User: The target is a DUF721 domain-containing protein from Candidatus Curtissbacteria, and the binder is an antibody Fv.

Target sequence: MFTRIGSILKTTPGGRRNSGSFLALQVRQAAKGILDKILNDYPEDFAKKVKVKTFKGGVLTVVAPQLMSAELHMRSSGLKKDINKVLGNKLVNGIRFKSS

Starting design: VH: QVQLVQSGAEVKKPGSSVKVSCKASGYTFTSRYINWVRQAPGQGLEWMGEINMNNGNTYYNEKFKAKATITADKSTSTAYMELSSLRSEDTAVYYCARMVNLLYDAKSYWGQGTTVTVSS VL: DIQMTQSPSSLSASVGDRVTITCRASQDVNKLLNWYQQKPGKAPKLLIYYANKLQSGVPSRFSGSGSGTDFTFTISSLQPEDIATYFCQQSLFIETTFGGGTKVEIK

Predicted starting complex, target first:
Amino acid sequence: MFTRIGSILKTTPGGRRNSGSFLALQVRQAAKGILDKILNDYPEDFAKKVKVKTFKGGVLTVVAPQLMSAELHMRSSGLKKDINKVLGNKLVNGIRFKSS
Amino acid sequence: QVQLVQSGAEVKKPGSSVKVSCKASGYTFTSRYINWVRQAPGQGLEWMGEINMNNGNTYYNEKFKAKATITADKSTSTAYMELSSLRSEDTAVYYCARMVNLLYDAKSYWGQGTTVTVSS
Amino acid sequence: DIQMTQSPSSLSASVGDRVTITCRASQDVNKLLNWYQQKPGKAPKLLIYYANKLQSGVPSRFSGSGSGTDFTFTISSLQPEDIATYFCQQSLFIETTFGGGTKVEIK
């Protein structure tokens, strides 16, 4: 059972400075977990090139090789929903894919 | 070539448990997840969950989370599914499978199925 | 949960007939929709992936089309060996789901 991270982090005024950094890390780790499942069928040396780079302003940035970026873009709505389900809140509002 | 070979048919009494095995051979490093799928007599397919054979990470269909425990032995390339507190409605064929739906390589491999019959 | 609704649940057709099966997703699945064939006593076999791409070794009489929520599977000229149950499957979400199946029989 996954604990709702957003509800824990939002209630402490002094924690807001720490919460932003901690929240971004947790979002990126959840995203990496979901991406690792999706990337299962890629060769490992290709899958390793997929990086969850940043989470800022509700937008997750993912860097990948061009062919893999196209595949991941088509999965964008599924990835967003699966990541938010793991997090227990609708924290990810968009995913941006950049080619490496 | 990839093969998924499952353990043989089981007849069980209500309240007991059963552990079905799925041995992968010819398996490549690019496909690390084994899925479990249930098919009750005359019914469709239901995805039960999956396991990463390399690190043991699992994902479950919430419907089956209290019923099924999915494990793996990496050294033997074998996945297991244990069904607990068996009831007559758990009578089904249970498949292990590698399900792949990528743009550049779409390979799918299924075990032969294990029939579990729960009867008094 | 995303639901996959197939129709019809069964059909009978003559050898040589064109057979059409539909699958409707309760949510947009883009083109991440697969079609499987299952013969009695056998495991499912993938025929079509990504809505319209034919798996290697699958006869060209099988085809698929659609995107989003509405998908069609077609057998252009039914053969005796095509007697089977056919399933759609969405693969957009980790919790993958299958349609209820369409049993195809020869008249």
């Amino acid at each position: 059972m996954f604990t709702r991270i957003g509800s824990i982090l939002k209630t402490t005024p002094g924690g807001r400075r720490n919460s932003g950094s901690f929240l971004a890390l947790q979002v990126r780790q959840a995203a990496k977990g979901i991406l690792d499942k999706i990337l299962n069928d890629y060769p490992e040396d290709f899958a390793k090139k997929v990086k969850v780079k940043t989470f800022k302003g509700g937008v997750l940035t993912v860097v990948a090789p061009q062919l893999m970026s196209a595949e991941l873009h088509m999965r964008s709505s599924g990835l967003k929903k699966d990541i938010n389900k793991v997090l227990g809140n609708k924290l990810v509002n968009g995913i941006r894919f950049k080619s490496s | 070539q990839v093969q998924l070979v499952q353990s043989g048919a089981e007849v069980k009494k209500p309240g007991s448990s059963v552990k079905v095995s799925c041995k992968a051979s010819g398996y490549t490093f690019t496909s690390r997840y084994i899925n479990w799928v249930r098919q009750a007599p005359g019914q469709g397919l239901e995805w039960m969950g999956e396991i990463n054979m390399n690190n043991g990470n699992t994902y479950y269909n919430e419907k089956f989370k209290a019923k099924a425990t999915i494990t793996a032995d990496k050294s033997t390339s074998t996945a297991y599914m244990e069904l607990s507190s068996l009831r007559s409605e758990d009578t089904a064929v249970y498949y292990c499978a590698r399900m792949v739906n990528l743009l550049y390589d779409a390979k799918s491999y299924w075990g032969q199925g294990t029939t579990v019959t729960v009867s008094s | 949960d995303i639901q996959m609704t197939q129709s019809p649940s069964s059909l009978s057709a003559s050898v040589g007939d064109r057979v059409t099966i539909t699958c409707r997703a309760s949510q947009d699945v883009n083109k991440l929709l697969n079609w499987y064939q299952q013969k009695p006593g056998k495991a499912p076999k993938l025929l079509i992936y990504y809505a319209n791409k034919l798996q290697s070794g699958v006869p060209s009489r099988f085809s698929g089309s659609g995107s989003g929520t509405d998908f069609t599977f077609t057998i252009s000229s039914l053969q005796p060996e095509d007697i089977a149950t056919y399933f759609c499957q969405q693969s957009l979400f980790i919790e993958t789901t299958f349609g209820g199946g369409t049993k195809v029989e020869i008249k």

How does this design sit on the target?

Model: All structures and binding effects here are predicted, not measured. H: and L: mark the binder's heavy and light chains, each numbered sequentially, and target residues have no prefix.

The Fv spans two helical stretches. Along one, H:Y33 rests on K37 and N40, while H:E50 and H:R98 form salt bridges with K37 and D41 respectively. Along the other, CDR-L3 covers R75, G78, K81 and D82, with L:I94 reaching across to I34 and K37. Each mutant is made from the best design so far, the template, and compared with it.

User: H:R32 hydrogen-bonds to N40 through its backbone, H:V100 touches D41, and L:L92 lies against R75 and G78. Is binding lower or higher after H:R32->S, H:V100->Y and L:L92->R?

Model: Much lower, by prediction, and no reliable bound arrangement emerges. An arginine beside R75 may be repelled, but the three edits cannot be judged separately.

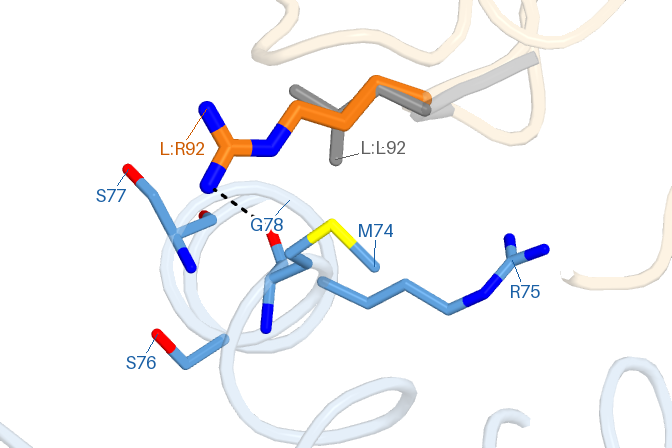
L:L92->R beside M74, R75 and G78, with the old side chain gray, the new one orange and target residues blue. These views use one predicted model apiece and draw its polar contacts as dashes; some don't hold up in repeat predictions, and the text doesn't count them.

User: True or false: L:L92->W alone, replacing that same leucine over R75 and G78, would favor binding.

Model: False; it is predicted to disfavor binding. The mutant cannot be placed with confidence, so its contacts are unknown. Tryptophan's double ring may be too bulky to lie against this part of the helix.

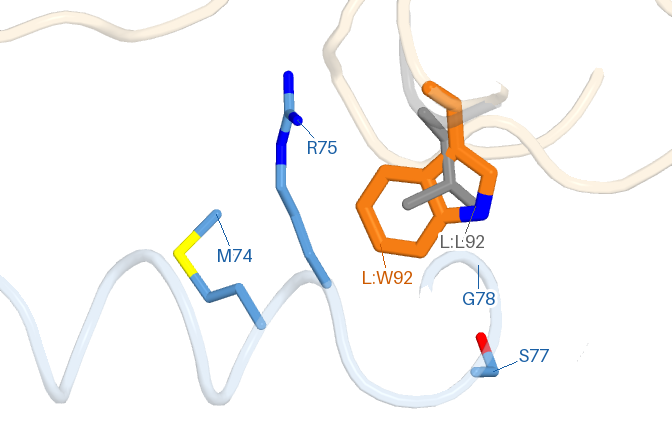
L:L92->W with target M74, R75, S77 and G78.

User: I need a binder at least as good as the template. H:N101 bonds to R75 through its backbone, L:F93 covers G78 and K81, and L:I94 sits among I34, K37 and D82. Does H:N101->D with L:F93->L and L:I94->V clear that bar?

Model: No, its predicted binding falls far short, and its position is uncertain. Shrinking two neighboring hydrophobic side chains could loosen the fit, though the added charge may also matter.

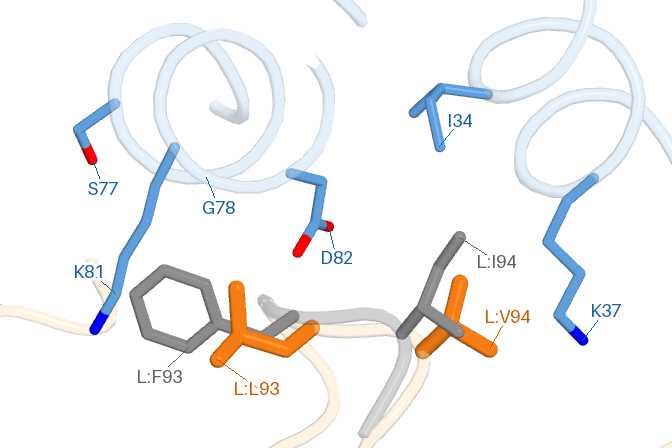
L:I94->V and L:F93->L, overlaid on the template's pose, near I34, K37, G78, K81 and D82.

User: H:Y33 touches K37 and N40, H:L102 touches D41 and Y42, and L:F93 touches G78 and K81. Is binding lower or higher after H:Y33->Q, H:L102->V and L:F93->Y?

Model: Neither; computed binding is essentially the same, so the template stays. The Fv shifts: H:Q33 meets D41, H:V102 grazes E71, and L:Y93 still covers G78 and K81. H:E50 loses its salt bridge, but it and H:N52 gain hydrogen bonds to N40, which may compensate.

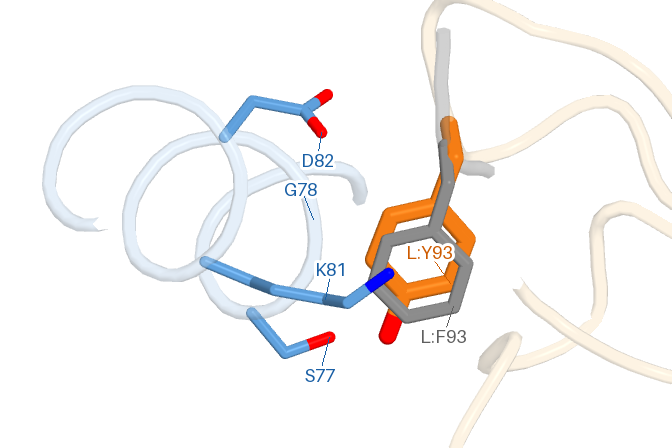
L:F93->Y with target S77, G78, K81 and D82.

User: Take H:Y33 again, on K37 and N40, with H:N101 bonded to R75 and H:L102 against D41 and Y42. True or false: H:Y33->R, H:N101->S and H:L102->Y would favor binding.

Model: False; modelled binding is about unchanged, and the edits are dropped. H:R33 bonds to the K37 backbone and pairs with D41, which H:S101 also touches. H:Y102 only brushes E71, M74 and R75. New polar contacts plausibly offset lost packing.

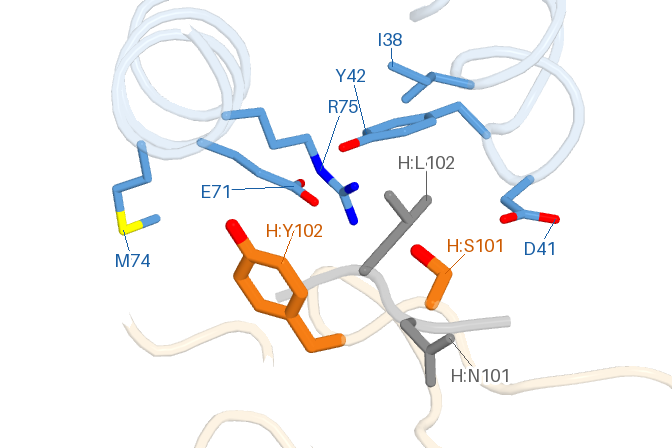
H:L102->Y and H:N101->S near target D41, Y42, E71 and R75.

User: L:N30 bonds to the M74 backbone, L:L92 rests on R75 and G78, and L:I94 meets I34, K37 and D82. Does L:N30->L with L:L92->H and L:I94->F at least match the template?

Model: No, it is expected to fall short, with no dependable placement. Leucine's side chain cannot hydrogen-bond, and phenylalanine may crowd the space between the helices, but neither effect is isolated.

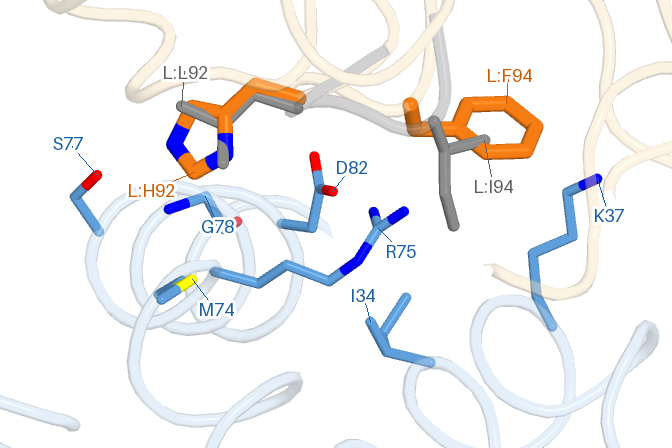
L:I94->F and L:L92->H, overlaid on the template's pose, near I34, K37, R75, G78 and D82.

User: H:Y33 lies on K37 and N40, L:L92 on R75 and G78, and L:F93 on G78 and K81. Is binding lower or higher after H:Y33->W, L:L92->F and L:F93->Y?

Model: Much higher in the prediction, and this mutant becomes the template. All three positions keep their partners and add more. H:W33 hydrogen-bonds to D36, L:F92 reaches S77 and bonds to R75 through its backbone, and L:Y93 extends to D82. Because G78 has no side chain, it probably leaves a flat patch that suits six-membered rings. The credit belongs to the three edits together.

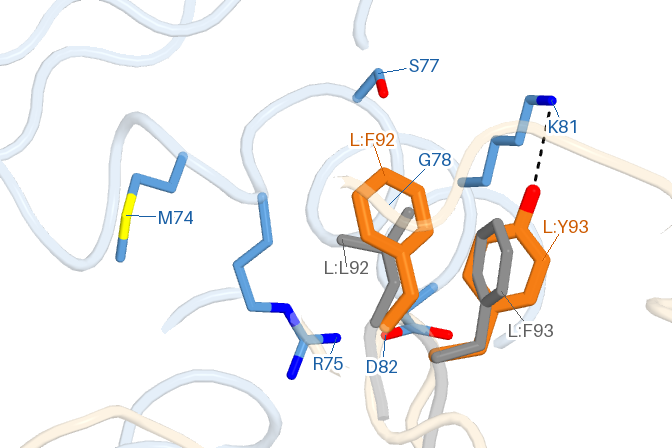
L:L92->F and L:F93->Y with target R75, S77, G78, K81 and D82.

User: H:E50 lies against K37 and forms a salt bridge with it. True or false: H:E50->F would favor binding.

Model: False; it is predicted to disfavor binding strongly, leaving no trustworthy complex. The mutant containing H:Y33->Q loses this bridge at no net cost, but its glutamate finds another polar partner. Phenylalanine cannot do that and adds bulk, which may explain the difference.

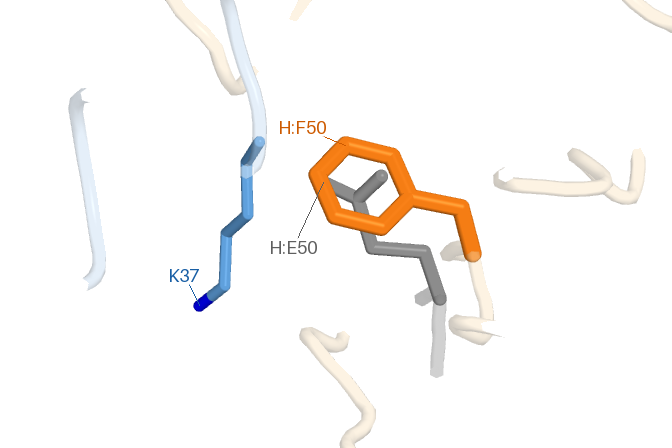
H:E50->F beside target K37.

User: H:Y59 bonds to the G33 and I34 backbones and touches I34 and V86. H:R98 now bonds to the N40 backbone, and the L:S91 backbone to R75. Is H:Y59->W with H:R98->V and L:S91->G at least as good as the template?

Model: No, computed binding falls short. H:W59 contacts F2, I34 and V86 without tyrosine's hydrogen bonds, H:V98 has no lasting partner, and L:G91 scarcely reaches R75. Hydrophobic contact apparently fails to repay the lost polar bonds.

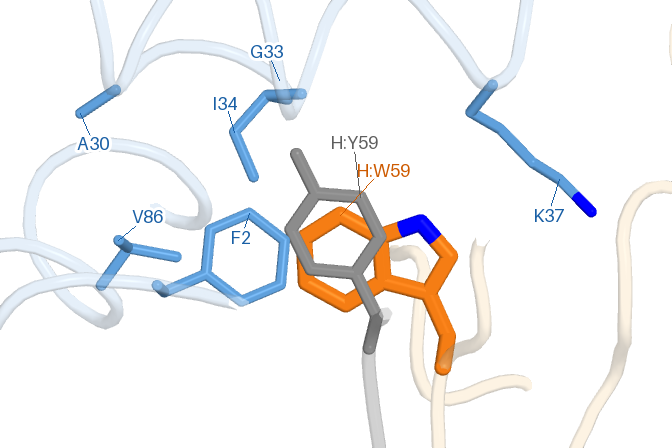
H:Y59->W among target F2, G33, I34 and V86.

User: H:S31 skims N40, L:F92 covers R75, S77 and G78, and L:I94 contacts I34, K37 and D82. Is binding lower or higher after H:S31->T, L:F92->T and L:I94->H?

Model: Predicted binding is far lower, with no clear way for the Fv to sit. The likelier causes are in CDR-L3, where threonine removes a ring and histidine brings polarity next to I34.

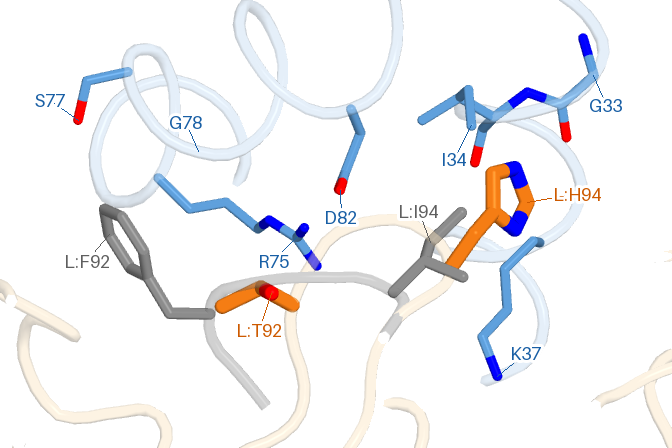
L:F92->T and L:I94->H, overlaid on the template's pose, near I34, K37, R75, G78 and D82.

User: H:L102 now touches I38 and bonds to D41 through its backbone. True or false: H:L102->S would favor binding.

Model: True, by prediction, and the edit joins the template. H:S102 keeps the backbone bond, adds a side-chain hydrogen bond to D41 and touches Y42. H:D105 also settles against D41, and L:L32 against M74. A small hydroxyl side chain likely suits the carboxylate and lets the loop adjust.

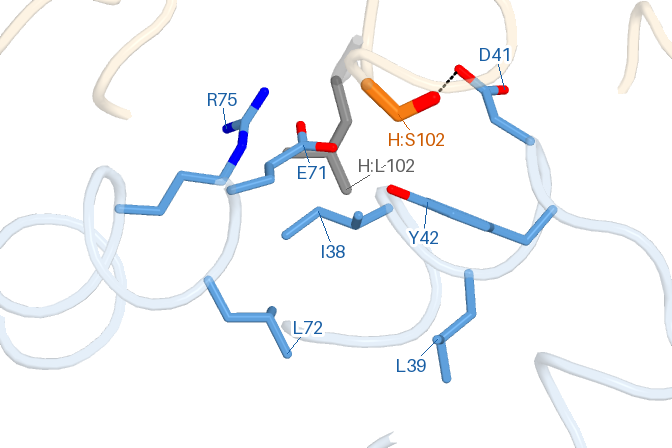
H:L102->S with target I38, D41, Y42 and R75.

User: H:W33 now rests on K37 and N40, L:F92 covers R75, S77 and G78, and L:E95 pairs with K85. Does H:W33->N with L:F92->Y and L:E95->I clear the bar set by this template?

Model: Yes, it roughly matches it in modelled binding, though it does not replace it. H:N33 hydrogen-bonds to N40, and L:Y92 stays over R75 while bonding to the G78 backbone. L:I95 makes no persistent contact. The salt bridge to K85 seems dispensable, at least alongside these new bonds.

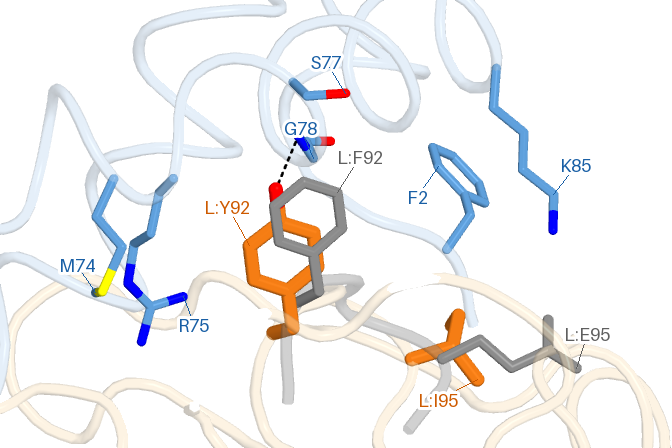
L:F92->Y and L:E95->I near target R75, G78 and K85.

User: H:R32 now only grazes N40, H:W33 lies on K37 and N40, and H:N54 has no stable partner. Is binding lower or higher after H:R32->K, H:W33->F and H:N54->L?

Model: Higher, as computed, and all three edits carry forward. H:K32 bonds to the N40 backbone, H:F33 lies against D36 and K37, and H:L54 brushes N40. H:N52 switches its hydrogen bond from D36 to N40. A better fit around N40 is a plausible reason, though no single edit can be credited.

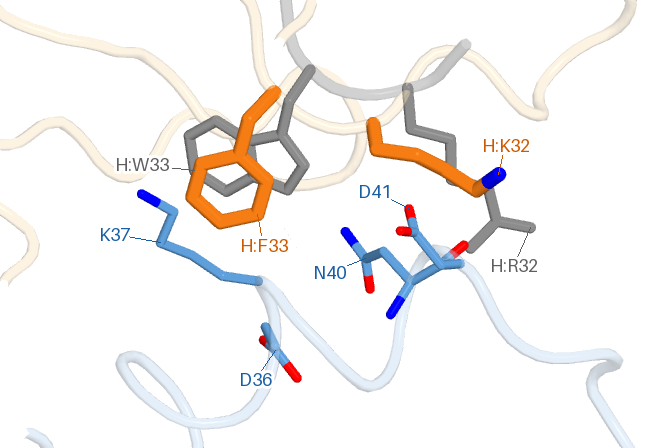
H:W33->F and H:R32->K with target D36, K37, N40 and D41.

User: H:L103 leans on E71 and bonds to it through its backbone. True or false: H:L103->N would favor binding.

Model: False; predicted binding is essentially unaffected, so leucine stays. H:N103 keeps both contacts and adds a hydrogen bond to Y42, while H:R98 trades its D41 salt bridge for a bond to the N40 backbone. The backbone at H:103 may matter more than the side chain.

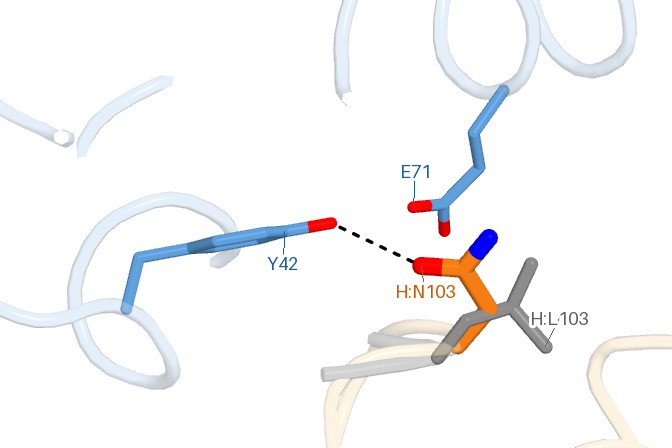
H:L103->N beside target Y42 and E71.

User: H:K32 bonds to the N40 backbone, H:R98 pairs with D41, and L:Y93 covers G78, K81 and D82. Does H:K32->E with H:R98->P and L:Y93->F at least equal the template?

Model: No, it is predicted to fall far short, and its placement is unresolved. The starting design accommodates L:F93, so suspicion falls on the heavy chain. Those edits remove positive charge near D41, and proline may distort the base of CDR-H3.

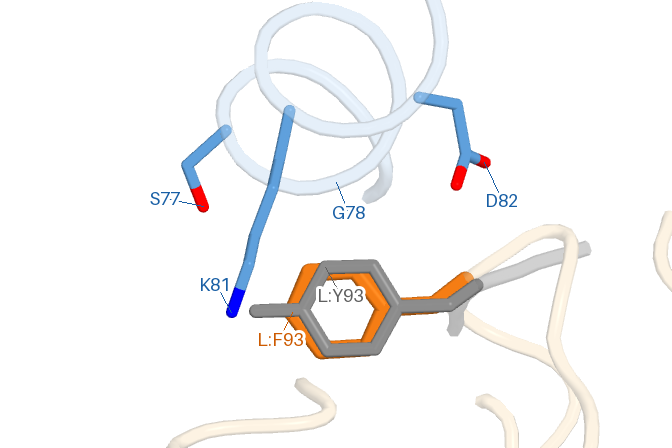
L:Y93->F, overlaid on the template's pose, near S77, G78, K81 and D82.

User: H:S102 touches I38 and bonds to D41, H:Y104 rests on Y42 and P43, and L:Y50 touches M74 and bonds to E71 and R75. Is binding lower or higher after H:S102->W, H:Y104->R and L:Y50->L?

Model: Much lower, according to the prediction. H:W102 reaches widely, to I38, D41, Y42, E71, L72 and R75. However, H:R104 merely skims Y42, L:L50 hardly meets M74, and H:L103 loses its bond to E71. One well-connected tryptophan apparently cannot make up for the two tyrosines, and it may itself displace the loop.

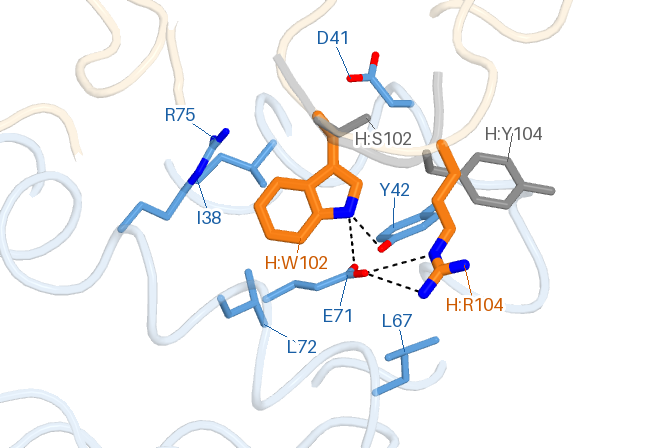
H:S102->W and H:Y104->R among target I38, D41, Y42, E71 and R75.

User: Which design is best overall?

Model: The template carrying H:R32->K, H:Y33->F, H:N54->L, H:L102->S, L:L92->F and L:F93->Y. It is predicted to bind far better than the starting design, and its interface is modelled with confidence.

Final design: VH: QVQLVQSGAEVKKPGSSVKVSCKASGYTFTSKFINWVRQAPGQGLEWMGEINMLNGNTYYNEKFKAKATITADKSTSTAYMELSSLRSEDTAVYYCARMVNSLYDAKSYWGQGTTVTVSS VL: DIQMTQSPSSLSASVGDRVTITCRASQDVNKLLNWYQQKPGKAPKLLIYYANKLQSGVPSRFSGSGSGTDFTFTISSLQPEDIATYFCQQSFYIETTFGGGTKVEIK

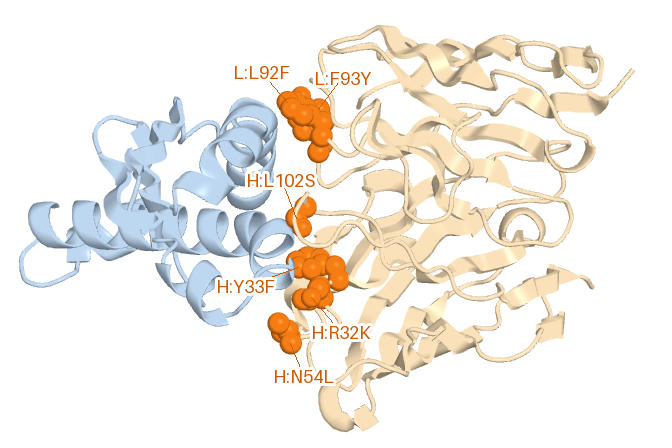
The whole final complex, with the target pale blue, the binder pale orange and side chains that differ from the start as orange spheres.

User: What does this target want from a binder?

Model: Over the helix around G78, the predictions favor six-membered aromatic rings at L:92 and L:93, best seen as phenylalanine and tyrosine. They also favor keeping L:I94 between the helices. Every mutant replacing it fares worse, although each carries other edits.

From D36 to D41, they favor mostly polar partners: glutamate at H:50 for K37, arginine at H:98 and a small serine at H:102 for D41, and hydrogen bonds to N40 from H:K32 and H:N52. H:33 tolerates varied side chains, though both improvements involving it use an aromatic one. The tyrosines at H:59, H:104 and L:50 appear worth keeping for their packing or hydrogen bonds, on evidence from combined edits.

The clearest things to avoid are phenylalanine at H:50 and tryptophan at L:92, each predicted to weaken binding on its own. With less certainty, the predictions also disfavor arginine, histidine or threonine at L:92, and valine or proline at H:98.